# Fitting a minibinder to an AcrR-family regulator

A binding site built largely from helices rich in leucine, isoleucine and phenylalanine poses a problem of fit. The binder must cover greasy side chains without crowding them, while accommodating the polar groups in between. Here the target is an AcrR-family DNA-binding transcriptional regulator from Lachnospiraceae, and the binder is a helical protein of 91 residues.

Target sequence: MTASGETKILHTKERIRNSLIQMLGNITIEKITIKELCMTAGINRTTFYKYYGSQYDVLNEIASIYISKTTALLMENLAEDRKIADDLVNALQFIKDNADFFILFLGKDNLNPISDISSLLPDFNKFVLASMRNSSITEYEKKYLSSYVLHGSVKMISDWISDGCSLSCQKMCSLILNASGRVIGI

Starting binder: SKKELKKRIKEAGKKVTKSPKSFRKFLRLVAKNFDADFLEEVAKETTNKFAKKILEKIVKALKKSKAKEKPNLFELILELQLASAFWSQAQ

Folding the sequences together gives this model.
């Protein structure tokens, strides 16, 4: 594939994605036909089928690109010199500013994380939660408490998104950190 | 450049468990090129086991670009941010 060919493919895919976004402003994905999408994008069906099987594949690609960009930006807000509460508030504000998009993923039973990070929790406890103030708990028990705090915090954020971000980002952050602090002893 | 960024991520990875600041610096550097192929290459060259596990989980989530799997990438990043926040609170 030449560089010119790759650029043409990117422009064609971008036109298809932008056309779908435009159409979704007025009608639901179920009512969008591939014929209509191609007409809006200025391409023929043969060109569409080179890249996608349906309008749902286009939507999935849009969501993937958006989530990758937004999670990268969210991670970049982690600054060495800022207070940690400011980082969490900024993350919540970013979610609130994009809540309509994040709700699409909550329609699949919320952010109930069957989290791969749980396999990291024992190592994380050694270095991240080593100063838990309840000195009577074992490293094995810290695993359960860390899981409780992490999953509970994610659930609080999920519920907040689902209710339209009714509490301010500052209040949500305070609730998360205070509830978690009582469990961890911080 | 990508070559210089890879070197910085690998060096930050050696210090990832030393402090919340070191952990956040590692994540910030990873975010500068949030590409599955690039981060997979970095992961193969990363020796710190914790940093390697984080990179591999991000790479796996990035390669699973289907809508059903997208919540896992967002959830992973959010969980990393929460873990960093709790670690800082415990200091």
């Amino acid at each position: 594939m030449t560089a010119s060919g790759e650029t043409k493919i990117l422009h064609t895919k971008e036109r298809i994605r932008n056309s779908l976004i435009q159409m979704l402003g007025n009608i639901t994905i179920e009512k969008i036909t591939i014929k209509e999408l191609c007409m809006t994008a200025g391409i023929n069906r043969t060109t569409f089928y080179k890249y996608y099987g349906s309008q749902y594949d286009v939507l999935n690609e849009i969501a993937s690109i958006y989530i990758s960009k937004t999670t990268a930006l969210l991670m970049e807000n982690l600054a060495e010199d800022r207070k940690i509460a400011d980082d969490l508030v900024n993350a919540l504000q970013f979610i609130k500013d994009n809540a309509d998009f994040f709700i699409l993923f909550l329609g699949k039973d919320n952010l109930n994380p069957i989290s791969d990070i749980s396999s990291l929790l024992p190592d994380f406890n050694k270095f991240v939660l080593a100063s838990m103030r309840n000195s009577s708990i074992t490293e094995y028990e810290k695993k359960y408490l860390s899981s409780y705090v992490l999953h509970g915090s994610v659930k609080m954020i999920s519920d907040w998104i689902s209710d339209g971000c009714s509490l301010s980002c500052q209040k949500m952050c305070s609730l998360i950190l205070n509830a978690s602090g009582r469990v961890i002893g911080i | 450049s990508k070559k210089e960024l890879k070197k910085r991520i690998k060096e930050a990875g050696k210090k990832v468990t030393k402090s919340p600041k070191s952990f956040r610096k590692f994540l910030r550097l990873v975010a500068k090129n949030f590409d599955a192929d690039f981060l997979e290459e970095v992961a193969k060259e990363t020796t710190n086991k914790f940093a390697k596990k984080i990179l591999e989980k991000i790479v796996k989530a990035l390669k699973k670009s289907k809508a059903k799997e997208k919540p896992n990438l967002f959830e992973l990043i959010l969980e990393l941010q929460l873990a960093s926040a709790f670690w800082s609170q415990a200091q």

All structures and binding outcomes here are computational estimates, and none has been measured. Each candidate is built on the running best, initially the starting binder, and compared with it. Substitutions always refer to binder residues.

## The flanking helices and the middle of helix 5

The first candidate is Thr17Leu, in helix 1, where threonine rests against target Phe127. With it applied, binding is presumably much reduced. No reliable bound structure emerges. Leucine would normally suit an aromatic neighbor, so it may simply be too large here.

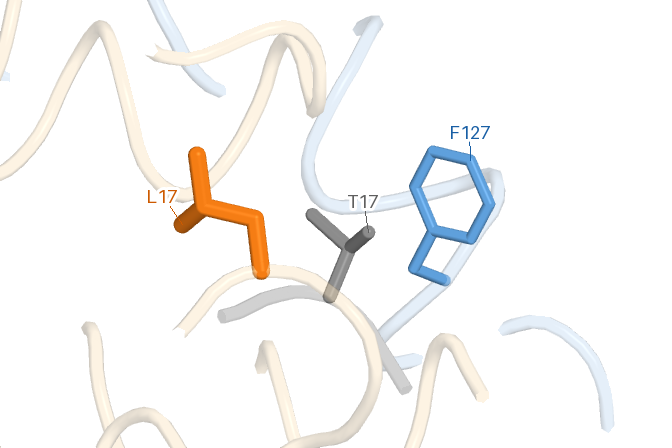
Thr17Leu beside target Phe127, with the old side chain in gray, the new one in orange and target residues in blue. Dashes in these pictures mark polar contacts in a single prediction; the text goes by what most predictions agree on, which may be fewer bonds.

Phe34Thr alters a loop residue that lies against target Ala72 and Met75. When it is modeled, the complex is destabilized. The binder's placement becomes uncertain, perhaps because a small, polar threonine cannot cover the surface that the ring did.

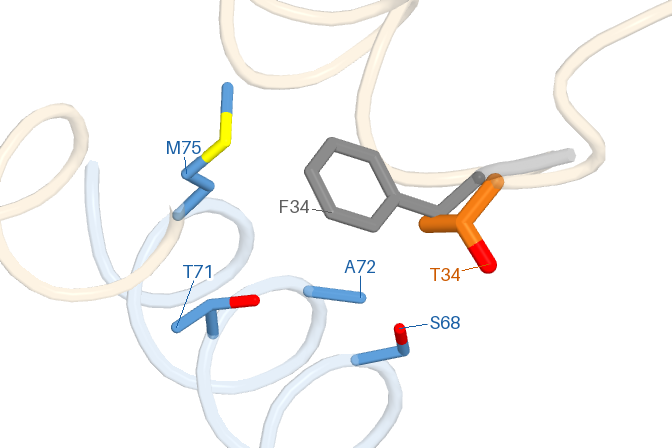
Phe34Thr with target Ser68, Thr71, Ala72 and Met75.

Phe50Leu, in helix 4, replaces a ring touching target Leu120, Asp123 and Phe124. One would expect this variant to bind about as tightly as the running best. The binder shifts and leucine meets target Leu121, suggesting that an aliphatic side chain can serve here too. The substitution is not kept.

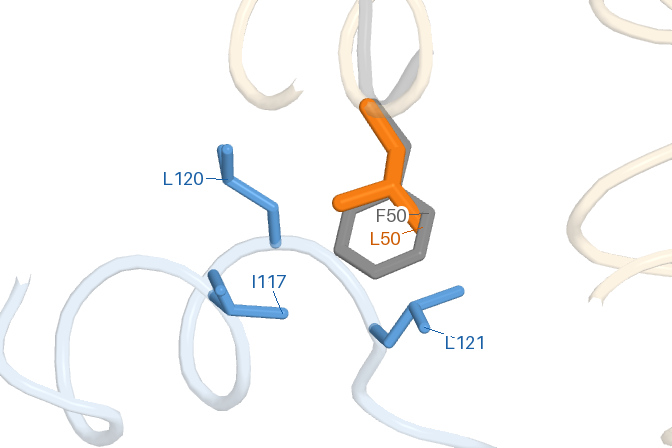
Phe50Leu with target Ile117, Leu120 and Leu121.

Leu82Met changes a helix 5 residue nestled against target Leu88 and Ser153. Binding is presumably far weaker, and no dependable pose is found. Both side chains are hydrophobic, so this spot may need leucine's compact, branched shape.

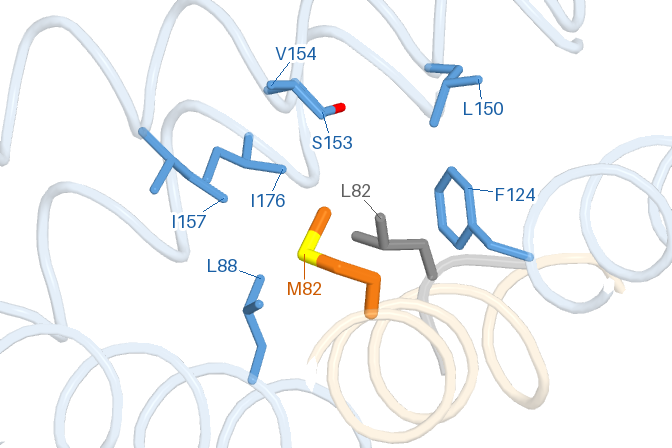
Leu82Met among target Leu88, Phe124, Leu150, Ser153, Val154 and Ile157.

The next candidate pairs Lys21Glu in helix 2 with Ala90Met near the end of helix 5. The lysine contacts target Glu80, while the alanine grazes target Val128, Ser131 and Ile186. The modeled complex is less stable and has no well-defined arrangement. Repulsion between glutamates or crowding by methionine could be responsible.

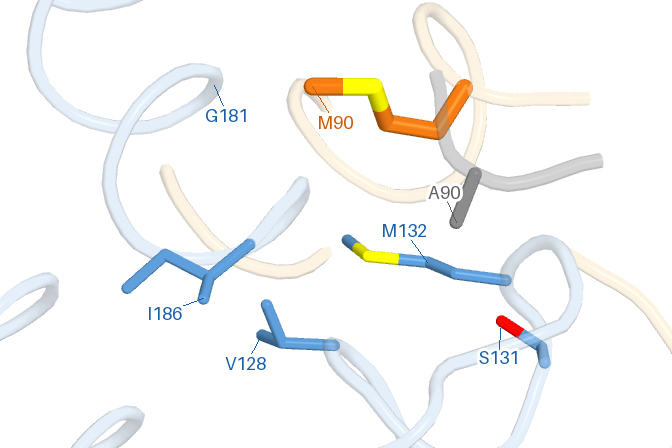
Ala90Met near target Val128, Ser131 and Ile186.

Ile54Gln alters a helix 4 residue that only brushes target Leu120. One would expect much weaker binding from this variant. Its pose is unresolved, and so light a contact hardly explains the loss. Isoleucine may help hold the binder's own helices together.

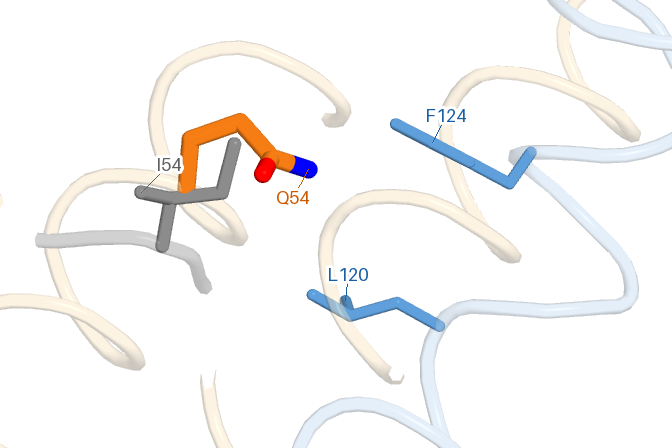
Ile54Gln near target Leu120 and Phe124.

## Helix 5, the target loop and the neighboring helices

Glu75Arg reverses a charge in helix 5, where glutamate skims the target loop at Leu111, Asn112 and Pro113. With this substitution, binding is presumably greatly enhanced. Arginine lies against target Leu111 and hydrogen-bonds to the backbone of Asn112, while binder Lys70 and Asn72 also reach the loop. Longer reach and removal of the negative charge may both help. This becomes the running best.

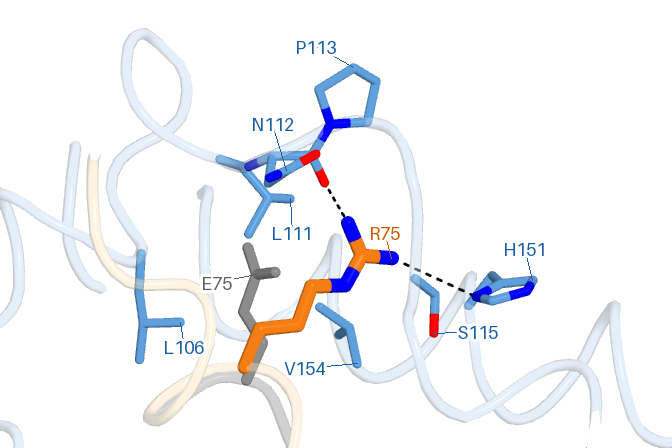
Glu75Arg with target Leu111, Asn112 and Pro113.

Phe50Tyr and Phe74Leu come next, together. Binder Phe50 now touches target Leu120, Asp123, Phe124 and Phe127, and Phe74 sits among target Ile67, Phe101, Phe102 and Phe105. In the model, stability is essentially unaffected. Tyrosine keeps its neighbors except Leu120, leucine meets target Phe102 and Leu106, and binder Ala67 gains a backbone hydrogen bond to target Asn60. Gains and losses may cancel, and neither substitution is retained.

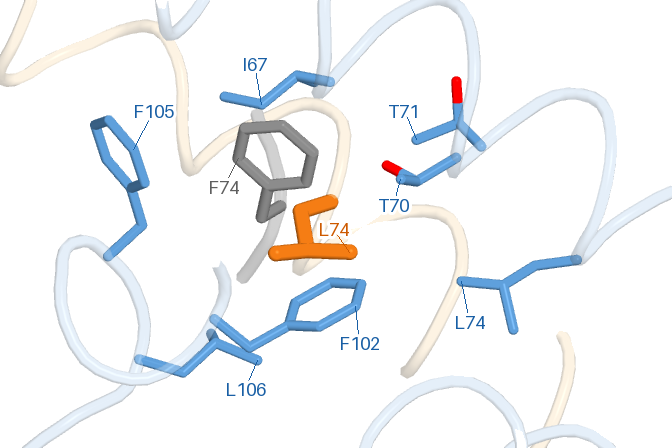
Phe74Leu with target Ile67, Phe102, Phe105 and Leu106.

Arg75Glu with Ile77Val removes the arginine that engages target Leu111 and Asn112 and shortens an isoleucine lightly touching target Thr71. This variant is expected to bind much more weakly. Glutamate turns to target Leu106, Val154 and Ser158, valine still grazes Thr71, and binder Lys70 and Asn72 lose their loop contacts. The earlier result at position 75 makes the reversion the likelier cause, although valine may contribute.

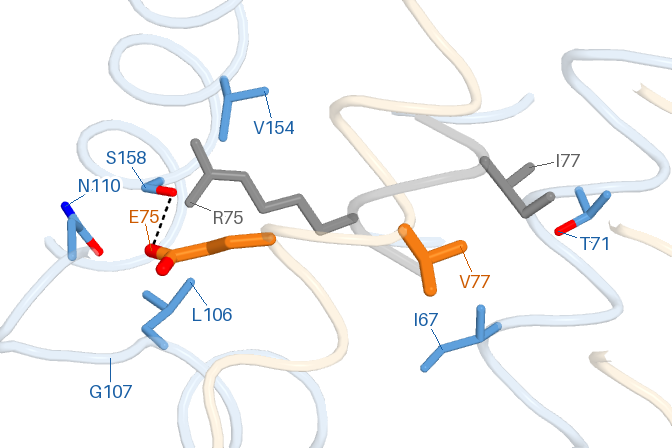
Arg75Glu and Ile77Val with target Thr71, Leu106, Val154 and Ser158.

Phe50Tyr returns with Ala85Glu. The phenylalanine covers the target patch from Leu120 to Phe127, and the alanine, in helix 5, rests on target Ile84. With both applied, binding is presumably sharply reduced. No convincing complex forms. Since tyrosine was tolerated in another pairing, suspicion falls on placing a carboxylate against a hydrophobic surface.

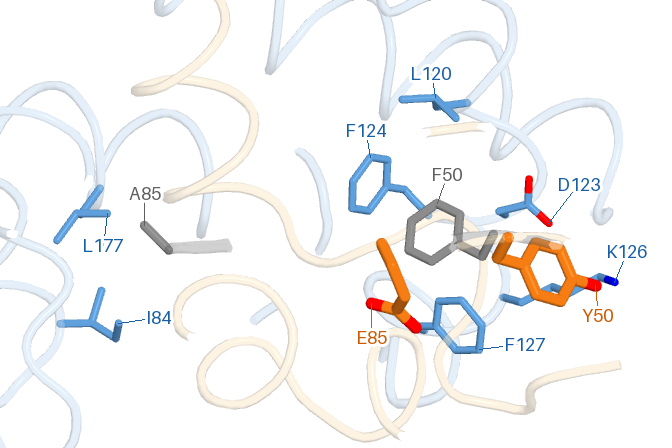
Phe50Tyr and Ala85Glu with target Ile84, Leu120, Asp123, Phe124 and Phe127.

## Helix 4 and the start of helix 5

Phe50Leu is now combined with Pro71Ala, replacing the same ring on the Leu120 patch and a proline that touches target Phe105. When the pair is modeled, the complex is stabilized. Leucine retains target Leu120 and Asp123, and alanine retains Phe105. Binder Val30, Phe34 and Lys57 gain contacts with target Met75, Ser68 and Leu120, respectively. The smaller side chains may let the binder settle differently, but neither can be credited alone, since Phe50Leu was neutral on the starting binder. Both enter the running best.

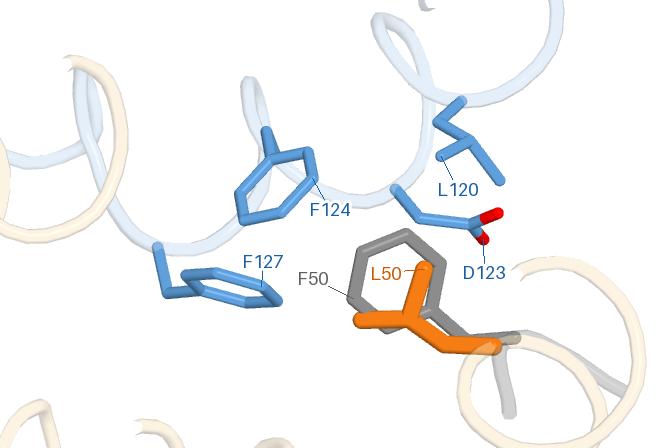
Phe50Leu with target Leu120, Asp123, Phe124 and Phe127.

Asn72Ser and Leu73Arg alter adjacent residues. The asparagine skims target Asn112 and Asp116, and the leucine presses on target Ile67 and Thr71. One would expect far looser binding. Serine finds no lasting partner, arginine only brushes the leucine's former neighbors, and binder Leu27 and Val30 lose target Met75. A charge on this largely nonpolar patch is a plausible cause, though it is not tested alone.

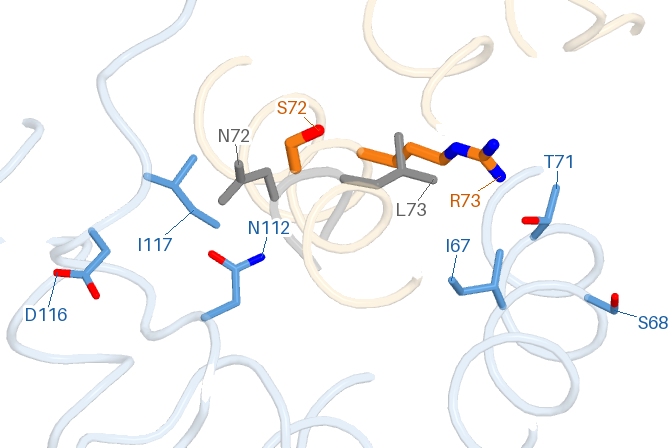
Leu73Arg and Asn72Ser with target Ile67, Thr71, Asn112 and Asp116.

Lys70Glu comes with Arg75Lys. Binder Lys70 lies along target Ala63, Ser64 and Ile67, while Arg75 touches target Leu111 and Val154 and bonds to the Asn112 backbone. Binding is presumably greatly diminished. Glutamate hydrogen-bonds to target Ser64, but the new lysine touches only Ser115, and binder Arg24 loses its salt bridge to target Asp87. Positive charge at 75 may be insufficient without the Val154 contact, or glutamate may be unwelcome at 70.

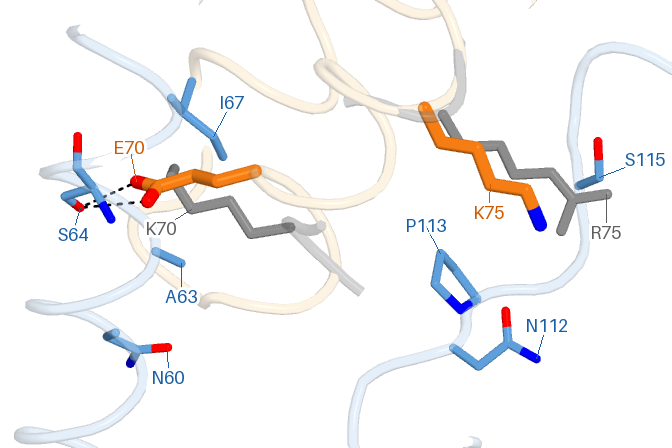
Arg75Lys and Lys70Glu with target Ala63, Ser64, Ile67, Asn112 and Ser115.

## Along the length of helix 5

Ala85Gln enlarges a residue that now lightly touches target Ile84 and Leu177. The modeled complex is strongly destabilized, leaving no trustworthy pose. Glutamine is neutral, so polarity or length, and not only charge, may explain both this result and the earlier one with glutamate.

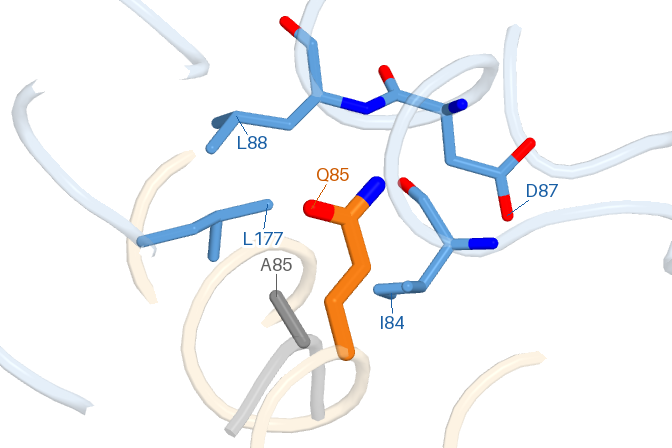
Ala85Gln among target Ile84, Asp87, Leu88 and Leu177.

Gln81Gly accompanies Ala85Ile, one helical turn away. The glutamine bonds to the backbone of target Leu74 and touches Leu78, while the alanine grazes target Ile84 and Leu177. One would expect this variant to bind more tightly than the running best. Isoleucine packs against target Ile84, glycine lies lightly on Leu74 and Met75, and binder Arg24 takes over the Leu74 hydrogen bond. Nonpolar bulk may suit position 85 while glycine makes room nearby, but their effects cannot be separated. Both are carried forward.

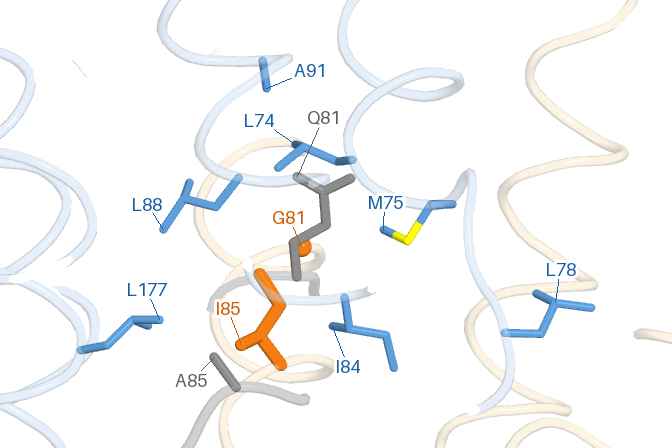
Gln81Gly and Ala85Ile with target Leu74, Met75, Leu78, Ile84 and Leu177.

Lys70Leu with Arg75Ile removes two positive charges. The lysine bonds to target Asn60 and touches Ala63 and Phe105, and the arginine bonds to the target's Asn112 backbone and touches Ser115 and Val154. With both applied, binding is presumably maintained. Leucine meets target Leu59, Ala63 and Phe105, and isoleucine keeps Val154. Hydrophobic packing apparently offsets the lost hydrogen bonds, so arginine is not indispensable. The running best stands.

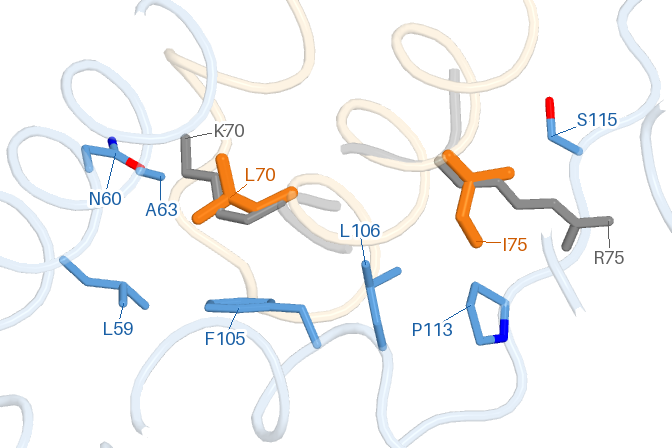
Arg75Ile and Lys70Leu with target Leu59, Asn60, Ala63, Phe105 and Ser115.

## What this target wants

The best design overall carries Phe50Leu, Pro71Ala, Glu75Arg, Gln81Gly and Ala85Ile. Its interface is confidently modeled, and it is predicted to bind much better than the starting binder.

Final binder: SKKELKKRIKEAGKKVTKSPKSFRKFLRLVAKNFDADFLEEVAKETTNKLAKKILEKIVKALKKSKAKEKANLFRLILELGLASIFWSQAQ

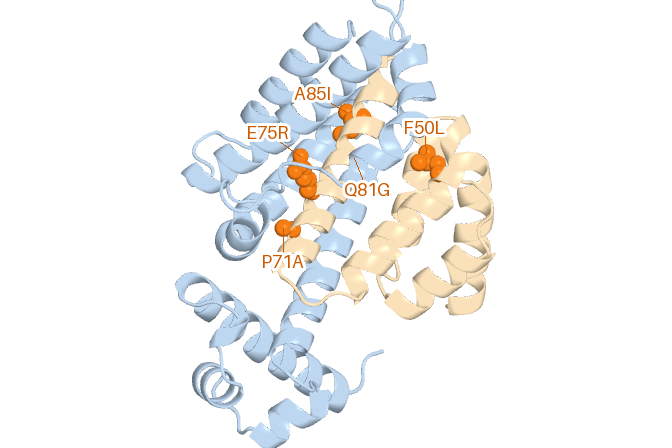
The final complex, with the target in pale blue, the binder in pale orange and side chains that differ from the start as orange spheres.

The predictions favor a hydrophobic face on helix 5. Binder Leu73 covers target Ile67, Phe74 sits among target phenylalanines, Leu82 meets target Leu88, and Ile85 meets target Ile84. Binder Phe86 and Trp87 extend this face, although neither is varied. On the flanks, the models favor keeping Thr17, Phe34 and Ile54, and they accept leucine or an aromatic ring at 50.

At 75, they favor arginine reaching the target loop, with isoleucine an alternative when paired with leucine at 70. Small residues at 71 and 81 are favored in the pairings tested. Binder Arg24 and Lys53 add salt bridges to target Asp87 and Asp123.

The predictions argue against glutamate at 75, long polar side chains at 85 and, less certainly, arginine at 73 or glutamate at 21 or 70. They also disfavor leucine at 17 and methionine at 82, where hydrophobicity seems to be no substitute for the right size and shape.